# Side-chain swaps in a minibinder against an anti-sigma factor antagonist

The target is an anti-sigma factor antagonist from Cyanobacteriota. Its site is largely helical, with a hydrophobic surface bordered by polar and charged side chains. All structures and binding changes described here were computed from modelled interfaces, not measured.

Target sequence: MVEDILPLLFANPLSSRMSLMQNVLIRPDVALLSPVGHINASNAEAFKQELTAVVSTGDWDAVLVDMAQVESLDSAGLMALVASLSLANTLNRRFALCSVSPSIRIIFELTQLDRAFAMFESVAAFEATLP

Starting binder, 91 residues: SSEEIEKIKKELEEIIKNSENEEELISDILLFLFIALVGLKSESMSPQEFLDLFIRAYRKAQDVIRDSDFDNEDELIEKLEKLVEDMVNDQ

Folding the sequences together gives this model.
Amino acid sequence: MVEDILPLLFANPLSSRMSLMQNVLIRPDVALLSPVGHINASNAEAFKQELTAVVSTGDWDAVLVDMAQVESLDSAGLMALVASLSLANTLNRRFALCSVSPSIRIIFELTQLDRAFAMFESVAAFEATLP
Amino acid sequence: SSEEIEKIKKELEEIIKNSENEEELISDILLFLFIALVGLKSESMSPQEFLDLFIRAYRKAQDVIRDSDFDNEDELIEKLEKLVEDMVNDQ
């Protein structure tokens, strides 16, 4: 209930944005996060804190970040994702991205981080890999 | 190599010259430094080692940039070049 209410309570814009998951729970053992808009230095620390909190808490087997509504990602936003993946690896949890736009995908390719992140075309494509 | 380091210096000069504000400058420098570092190190790293390199590079570059006088571009570029050299040599 608390996690479902945070997007709707909306007093903290960053919490609201992370909680805009359309209330779709794909599996009880998978956390789905759906960030929205521009992820840059002005909000990247809060983005990182919410990502790492989800990765480090709860009893998730996997965390999926749906990038479909992310309009831009700078180095600070990219670092938030890197830190979250590194933590997930340490905790032996799956961490994946999906629906990464072509313009943002180029950033991952230039930095070769596409070799480190598991990326899927859609939520459905990720779901197809689950037991 | 010294040729690759000279290319890095030239690109840093262009980024500093073309940046419109400090936040944009920091972001462009950090992204460029990581791309350059990846290009100078071989693909011998495991995925986790690669992530650790990115995290260390980001933190060190932020420290250099935060402590730098942007009015002294030559000094900033020299510090960033040294940072890249140190990280390539596993500093």

The binder met the site with its second and third helices. Each variant was built from and compared with the template, the best design up to that point.

## Asp52→Leu

Introduced into this binder, Asp52→Leu was a predicted setback for binding. On the third helix, Asp52 only grazed target Ser86, and leucine did no more. Binder Phe34 gained contact with target Leu78, so the contacts did not explain the decline. The template stayed.

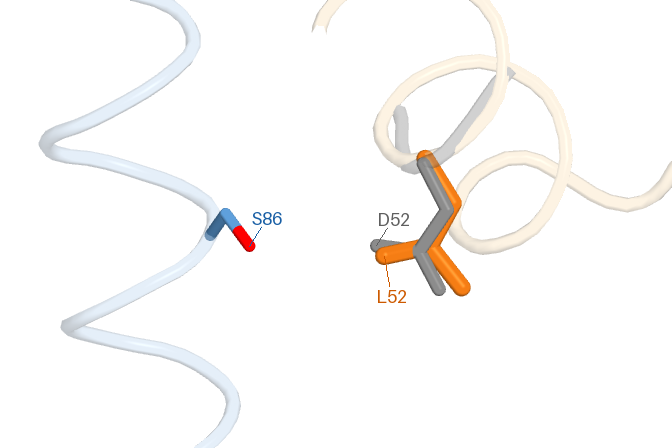
Asp52→Leu beside target Ser86, with the old side chain gray, the new one orange and target residues blue. The close-ups each come from a single predicted structure, whose polar contacts are dashed; the text counts only contacts that most of the models share.

## Val38→His

When Val38→His was applied, predicted binding weakened sharply. Val38, on the second helix, had rested against target Gln112, but the variant could not be placed reliably. A larger, polar ring may not fit where the compact valine sat.

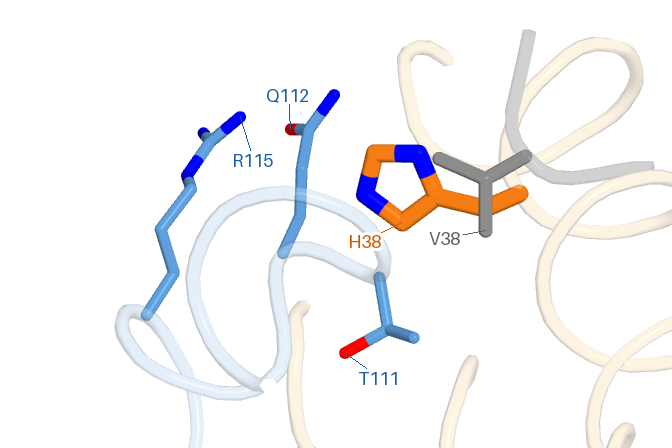
Val38→His with target Thr111, Gln112 and Arg115.

## Phe34→Gly/Glu43→His

Per the model, Phe34→Gly/Glu43→His probably lowered affinity. Second-helix Phe34 had brushed target Thr111, and loop residue Glu43 had brushed target Arg115. Neither replacement kept a steady contact. Glycine can destabilize a helix and histidine removed a charge complementary to arginine, so either could have contributed.

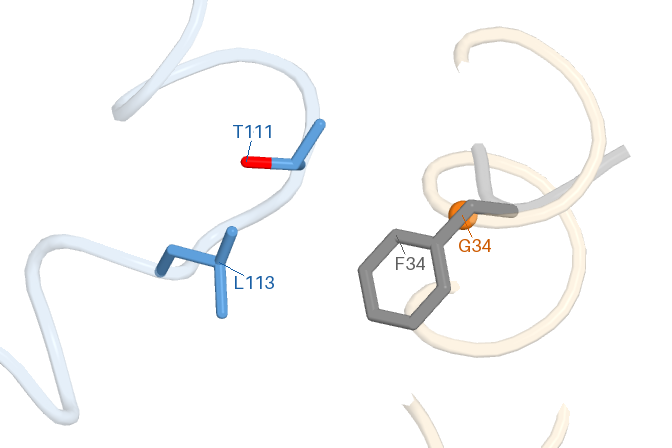
Phe34→Gly with target Thr111 and Leu113.

## Glu23→Ala

The Glu23→Ala variant was predicted to bind about as well as the template, which was retained. Glu23, on the second helix, touched target Ala41 but lay near the negatively charged target Asp74. Alanine made no lasting contact, so lost packing and relieved repulsion may have cancelled.

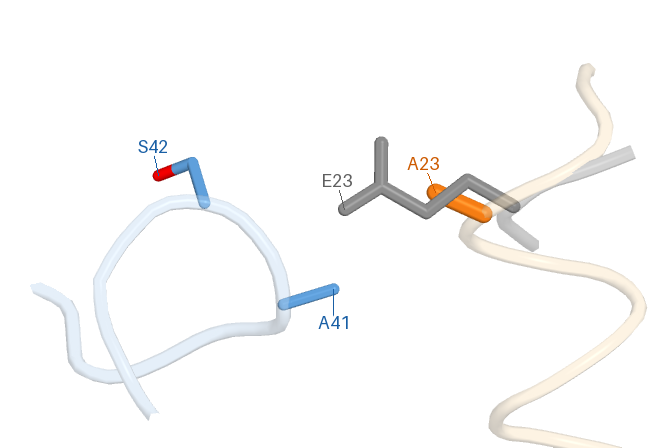
Glu23→Ala with target Ala41 and Ser42.

## Glu43→Gln/Ile55→Tyr

Glu43→Gln/Ile55→Tyr set predicted binding back. Third-helix Ile55 had sat against target Met79 and Val82, a good hydrophobic match, while Glu43 lay at the edge of target Arg115. No dependable bound structure emerged, leaving both the added bulk and the lost charge as suspects.

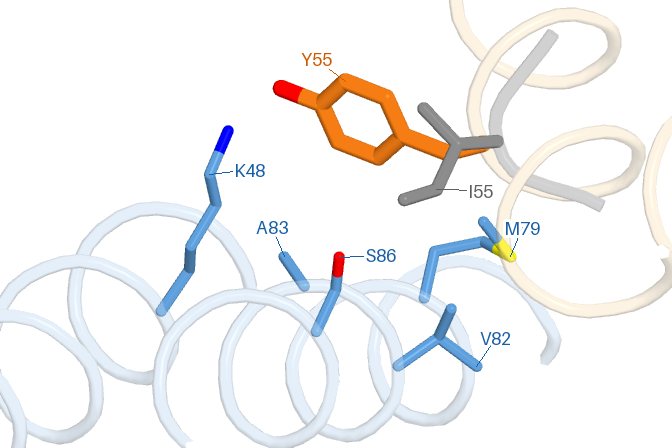
Ile55→Tyr with target Met79, Val82, Ala83 and Ser86.

## Ile35→Lys/Tyr58→Met

With Ile35→Lys/Tyr58→Met, the modelled interaction became much weaker. Second-helix Ile35 had contacted target Leu110, and third-helix Tyr58 had covered target Ser75 and Met79. The variant's placement was uncertain. Putting a charge beside leucine and removing a broad ring were both plausible costs.

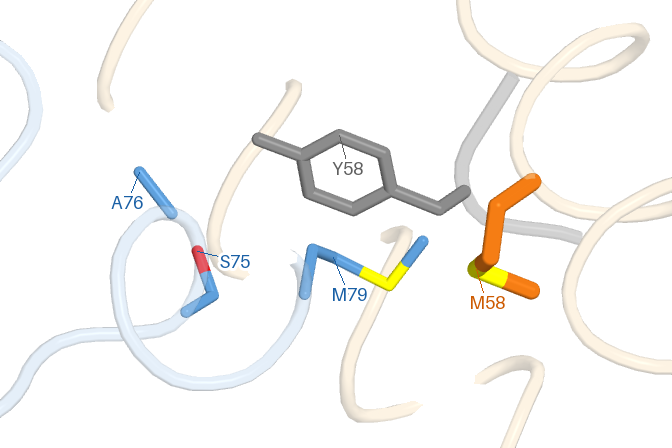
Tyr58→Met with target Ser75, Ala76 and Met79.

## Tyr58→Ile

According to the model, Tyr58→Ile greatly lowered affinity. This swap alone left the binder without a trustworthy position on the target. Isoleucine is hydrophobic, like the methionine tried before, which suggested that target Ser75 and Met79 needed something more specific, perhaps tyrosine's reach and flat face.

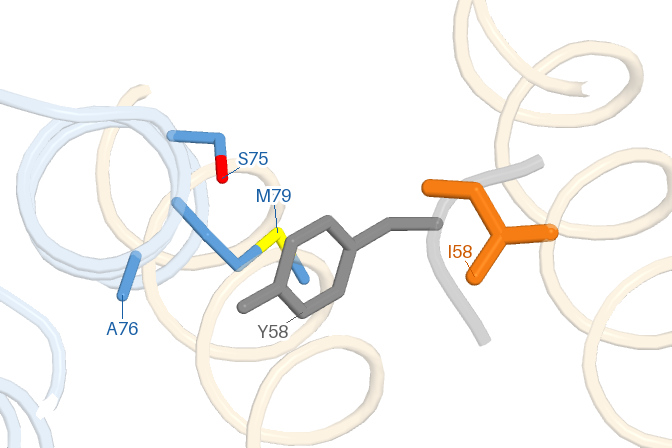
Tyr58→Ile laid onto the earlier design's pose, with target Ser75, Ala76 and Met79.

## Ile35→Ala/Ile55→Tyr

The Ile35→Ala/Ile55→Tyr variant was expected to bind worse. Ala35 touched target Thr111 instead of Leu110, while Tyr55 kept isoleucine's partners, target Met79 and Val82. Binder Ser27 also lost its hydrogen bond to target Ser75, hinting at a shifted fit. Both variants carrying Tyr55 had declined, but neither isolated it.

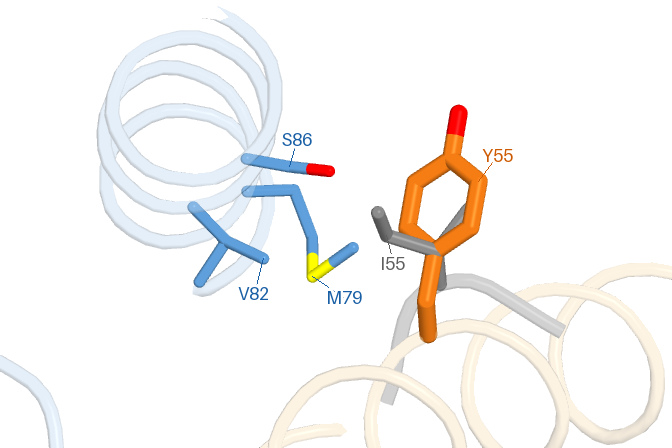
Ile55→Tyr with target Met79, Val82 and Ser86.

## Ser42→Gly/Leu51→Val

Introduced together, Ser42→Gly/Leu51→Val brought a large improvement in predicted binding. Binder loop position 42 had no steady target contact before or after. On the third helix, Leu51 had touched target Val82, Leu85, Ser86 and Ala116, whereas valine kept only Ser86.

New contacts appeared elsewhere: binder Phe34 with target Leu113, binder Pro47 with target Arg115, and binder Tyr58 with target Ala76. A smaller side chain or a more flexible loop may have let the helices settle better, though the credit could not be divided. This variant became the template.

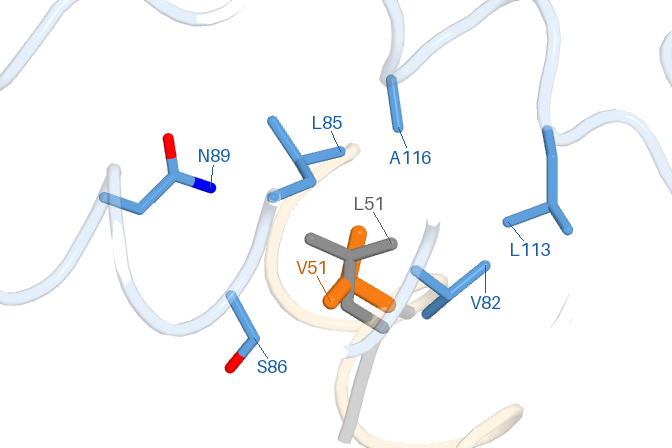
Leu51→Val with target Val82, Leu85, Ser86 and Ala116.

## Phe54→Gln/Ile55→Asp

Once Phe54→Gln/Ile55→Asp was applied, predicted binding fell steeply and no reliable complex was found. Third-helix Phe54 had nestled among target Leu78, Met79, Val82 and Leu113, with Ile55 alongside. Burying polar or charged groups there would strip away their water without offering hydrogen bonds in return, a likely reason for the drop.

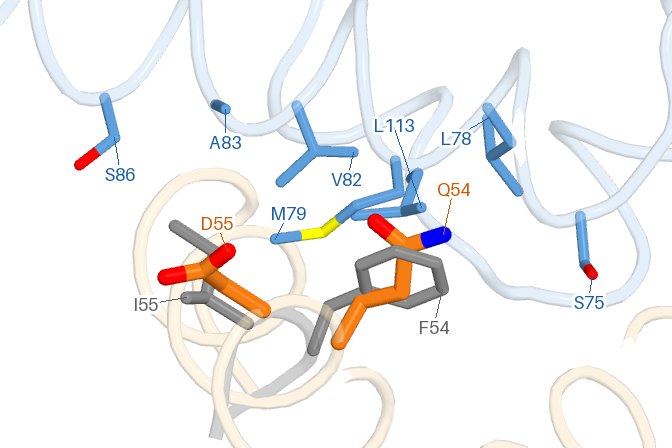
Phe54→Gln/Ile55→Asp laid onto the earlier design's pose, with target Leu78, Met79, Val82 and Leu113.

## Leu30→Arg/Glu43→Gln

In the model, Leu30→Arg/Glu43→Gln reduced affinity substantially. Second-helix Leu30 had skimmed target Ser75, and arginine found no steady partner. Position 43 went from a faint touch on target Gln112 to a backbone hydrogen bond with target Arg115, and binder Gly42 gained one too.

However, binder Ser27 lost its contact with target Asp74 and its hydrogen bond to the Ser75 backbone, and binder Phe34 left target Thr111. The loop's gains apparently could not offset a disturbed second helix.

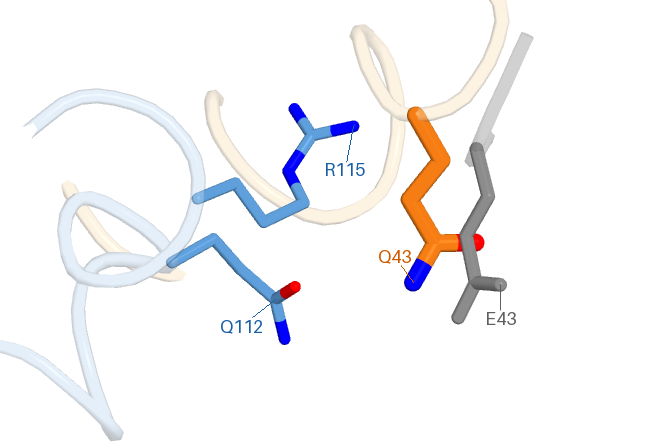
Glu43→Gln with target Gln112 and Arg115.

## Phe50→Arg

The Phe50→Arg variant was predicted to bind better. Third-helix Phe50 had leaned on target Arg115. Arginine kept that contact despite the like charge and added a hydrogen bond to target Gln112.

Binder Glu43 formed a salt bridge with Arg115, while binder Leu31 and Val51 reached target Ser75 and Leu85, respectively. Binder Met45 lost a backbone hydrogen bond to Arg115, and binder Pro47 lost its contact there. This polar rim seemed to suit a long hydrogen-bond donor, with Glu43 perhaps tempering the repulsion. The swap joined the template.

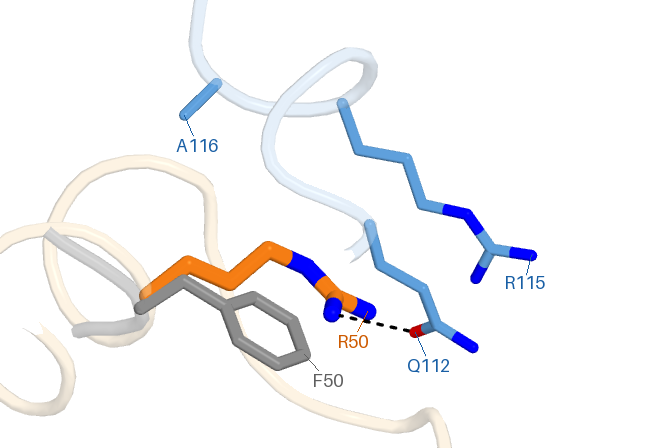
Phe50→Arg with target Gln112, Arg115 and Ala116.

## Leu30→His/Pro47→Gly

Leu30→His/Pro47→Gly was a major setback for computed binding. Leu30 had lightly touched target Ser75, and Pro47, early in the third helix, had met target Ala116. The variant had no convincing bound arrangement. Both variants replacing Leu30 with a polar residue fared badly, suggesting a structural role, although each carried another swap.

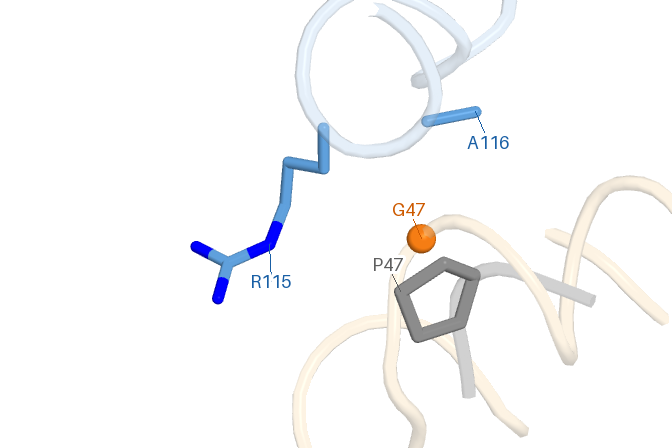
Pro47→Gly with target Arg115 and Ala116.

## Glu43→Lys/Phe54→Leu

With Glu43→Lys/Phe54→Leu in place, expected binding weakened greatly. Lysine lost the salt bridge to target Arg115. Leu54 retained target Leu113 but no longer reached Leu78, Met79 or Val82.

Binder Phe34 picked up Leu78 and Met79, and binder Arg50 settled against target Gln112, but binder Glu23 and Leu31 lost hold of target Ala41 and Ser75, respectively. Both the reversed charge and an underfilled hydrophobic patch probably mattered.

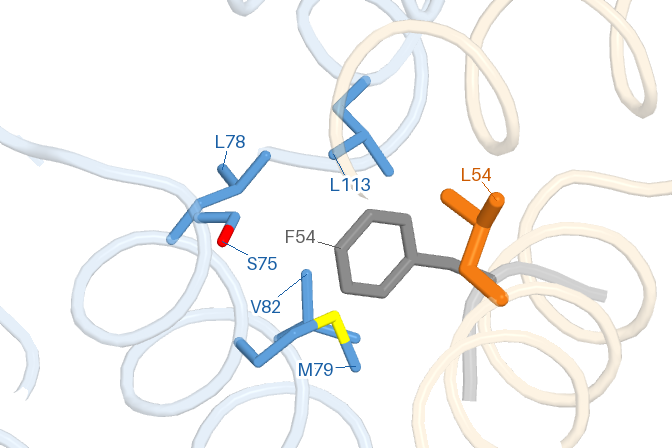
Phe54→Leu with target Leu78, Met79, Val82 and Leu113.

## Pro47→Gly/Phe54→Tyr

Per the model, Pro47→Gly/Phe54→Tyr probably weakened affinity. Glycine only skirted target Arg115 and Ala116, where proline had rested on the latter. Tyr54 hydrogen-bonded to the target Thr111 backbone and touched Thr111 and Leu113, but gave up Leu78, Met79 and Val82.

Binder Arg50 and Val51 gained packing with target Gln112 and Val82, respectively. The hydroxyl may have drawn the ring away from its hydrophobic partners, though losing the rigid proline could also have cost something.

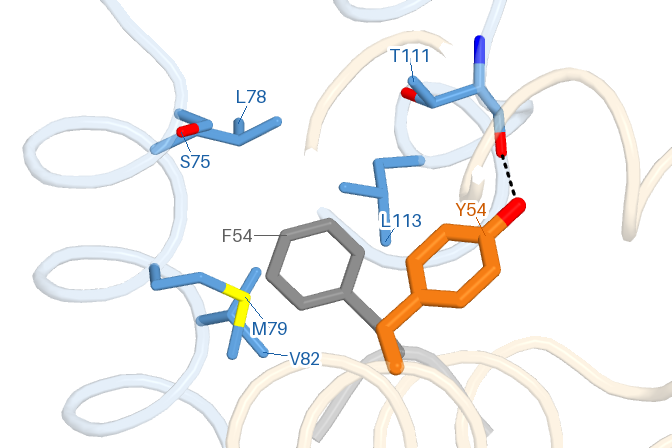
Phe54→Tyr with target Leu78, Met79, Val82, Thr111 and Leu113.

## Ser27→Asp/Asp28→Leu

The Ser27→Asp/Asp28→Leu variant left predicted binding about the same, and the template stayed. On the second helix, Asp27 preserved serine's hydrogen bonds to the side chain and backbone of target Ser75. It still touched target Asp74, now as a like charge. Position 28 engaged the target in neither form, and binder Glu23 lost its hydrogen bond to the target Ala41 backbone. Keeping the Ser75 bonds may explain the tolerance.

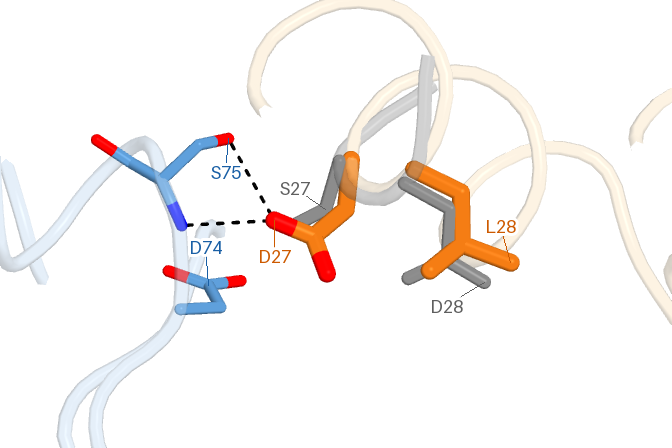
Ser27→Asp/Asp28→Leu with target Asp74 and Ser75.

## The resulting design

The best design carried Ser42→Gly/Phe50→Arg/Leu51→Val. It was predicted to bind far better than the starting binder, with a confidently modelled interface.

Final sequence: SSEEIEKIKKELEEIIKNSENEEELISDILLFLFIALVGLKGESMSPQERVDLFIRAYRKAQDVIRDSDFDNEDELIEKLEKLVEDMVNDQ

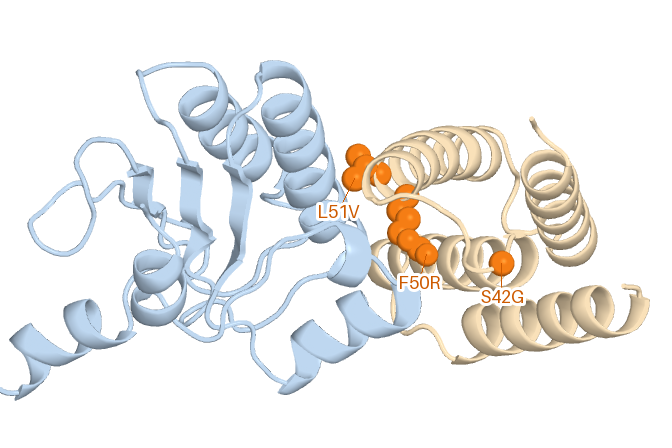
The final complex, with the target pale blue, the binder pale orange and side chains that differ from the start as orange spheres.

## What this target wants

The predictions favor a hydrophobic center on the binder's third helix: Phe54 against target Leu78, Met79, Val82 and Leu113, Ile55 beside it, and Tyr58 over target Ser75, Ala76 and Met79. A compact Val51 was favored when paired with Gly42. On the second helix, they favor keeping nonpolar Leu30, Phe34, Ile35 and Val38, with a hydrogen-bonding side chain at position 27 for target Ser75.

At the rim, they favor binder Arg50 bonding to target Gln112, an acidic Glu43 facing target Arg115, and Pro47 beside target Ala116. They disfavor polar groups in the center, an aliphatic residue at position 58, histidine at 38 and leucine at 52. Evidence for most other positions came from paired swaps and is less certain.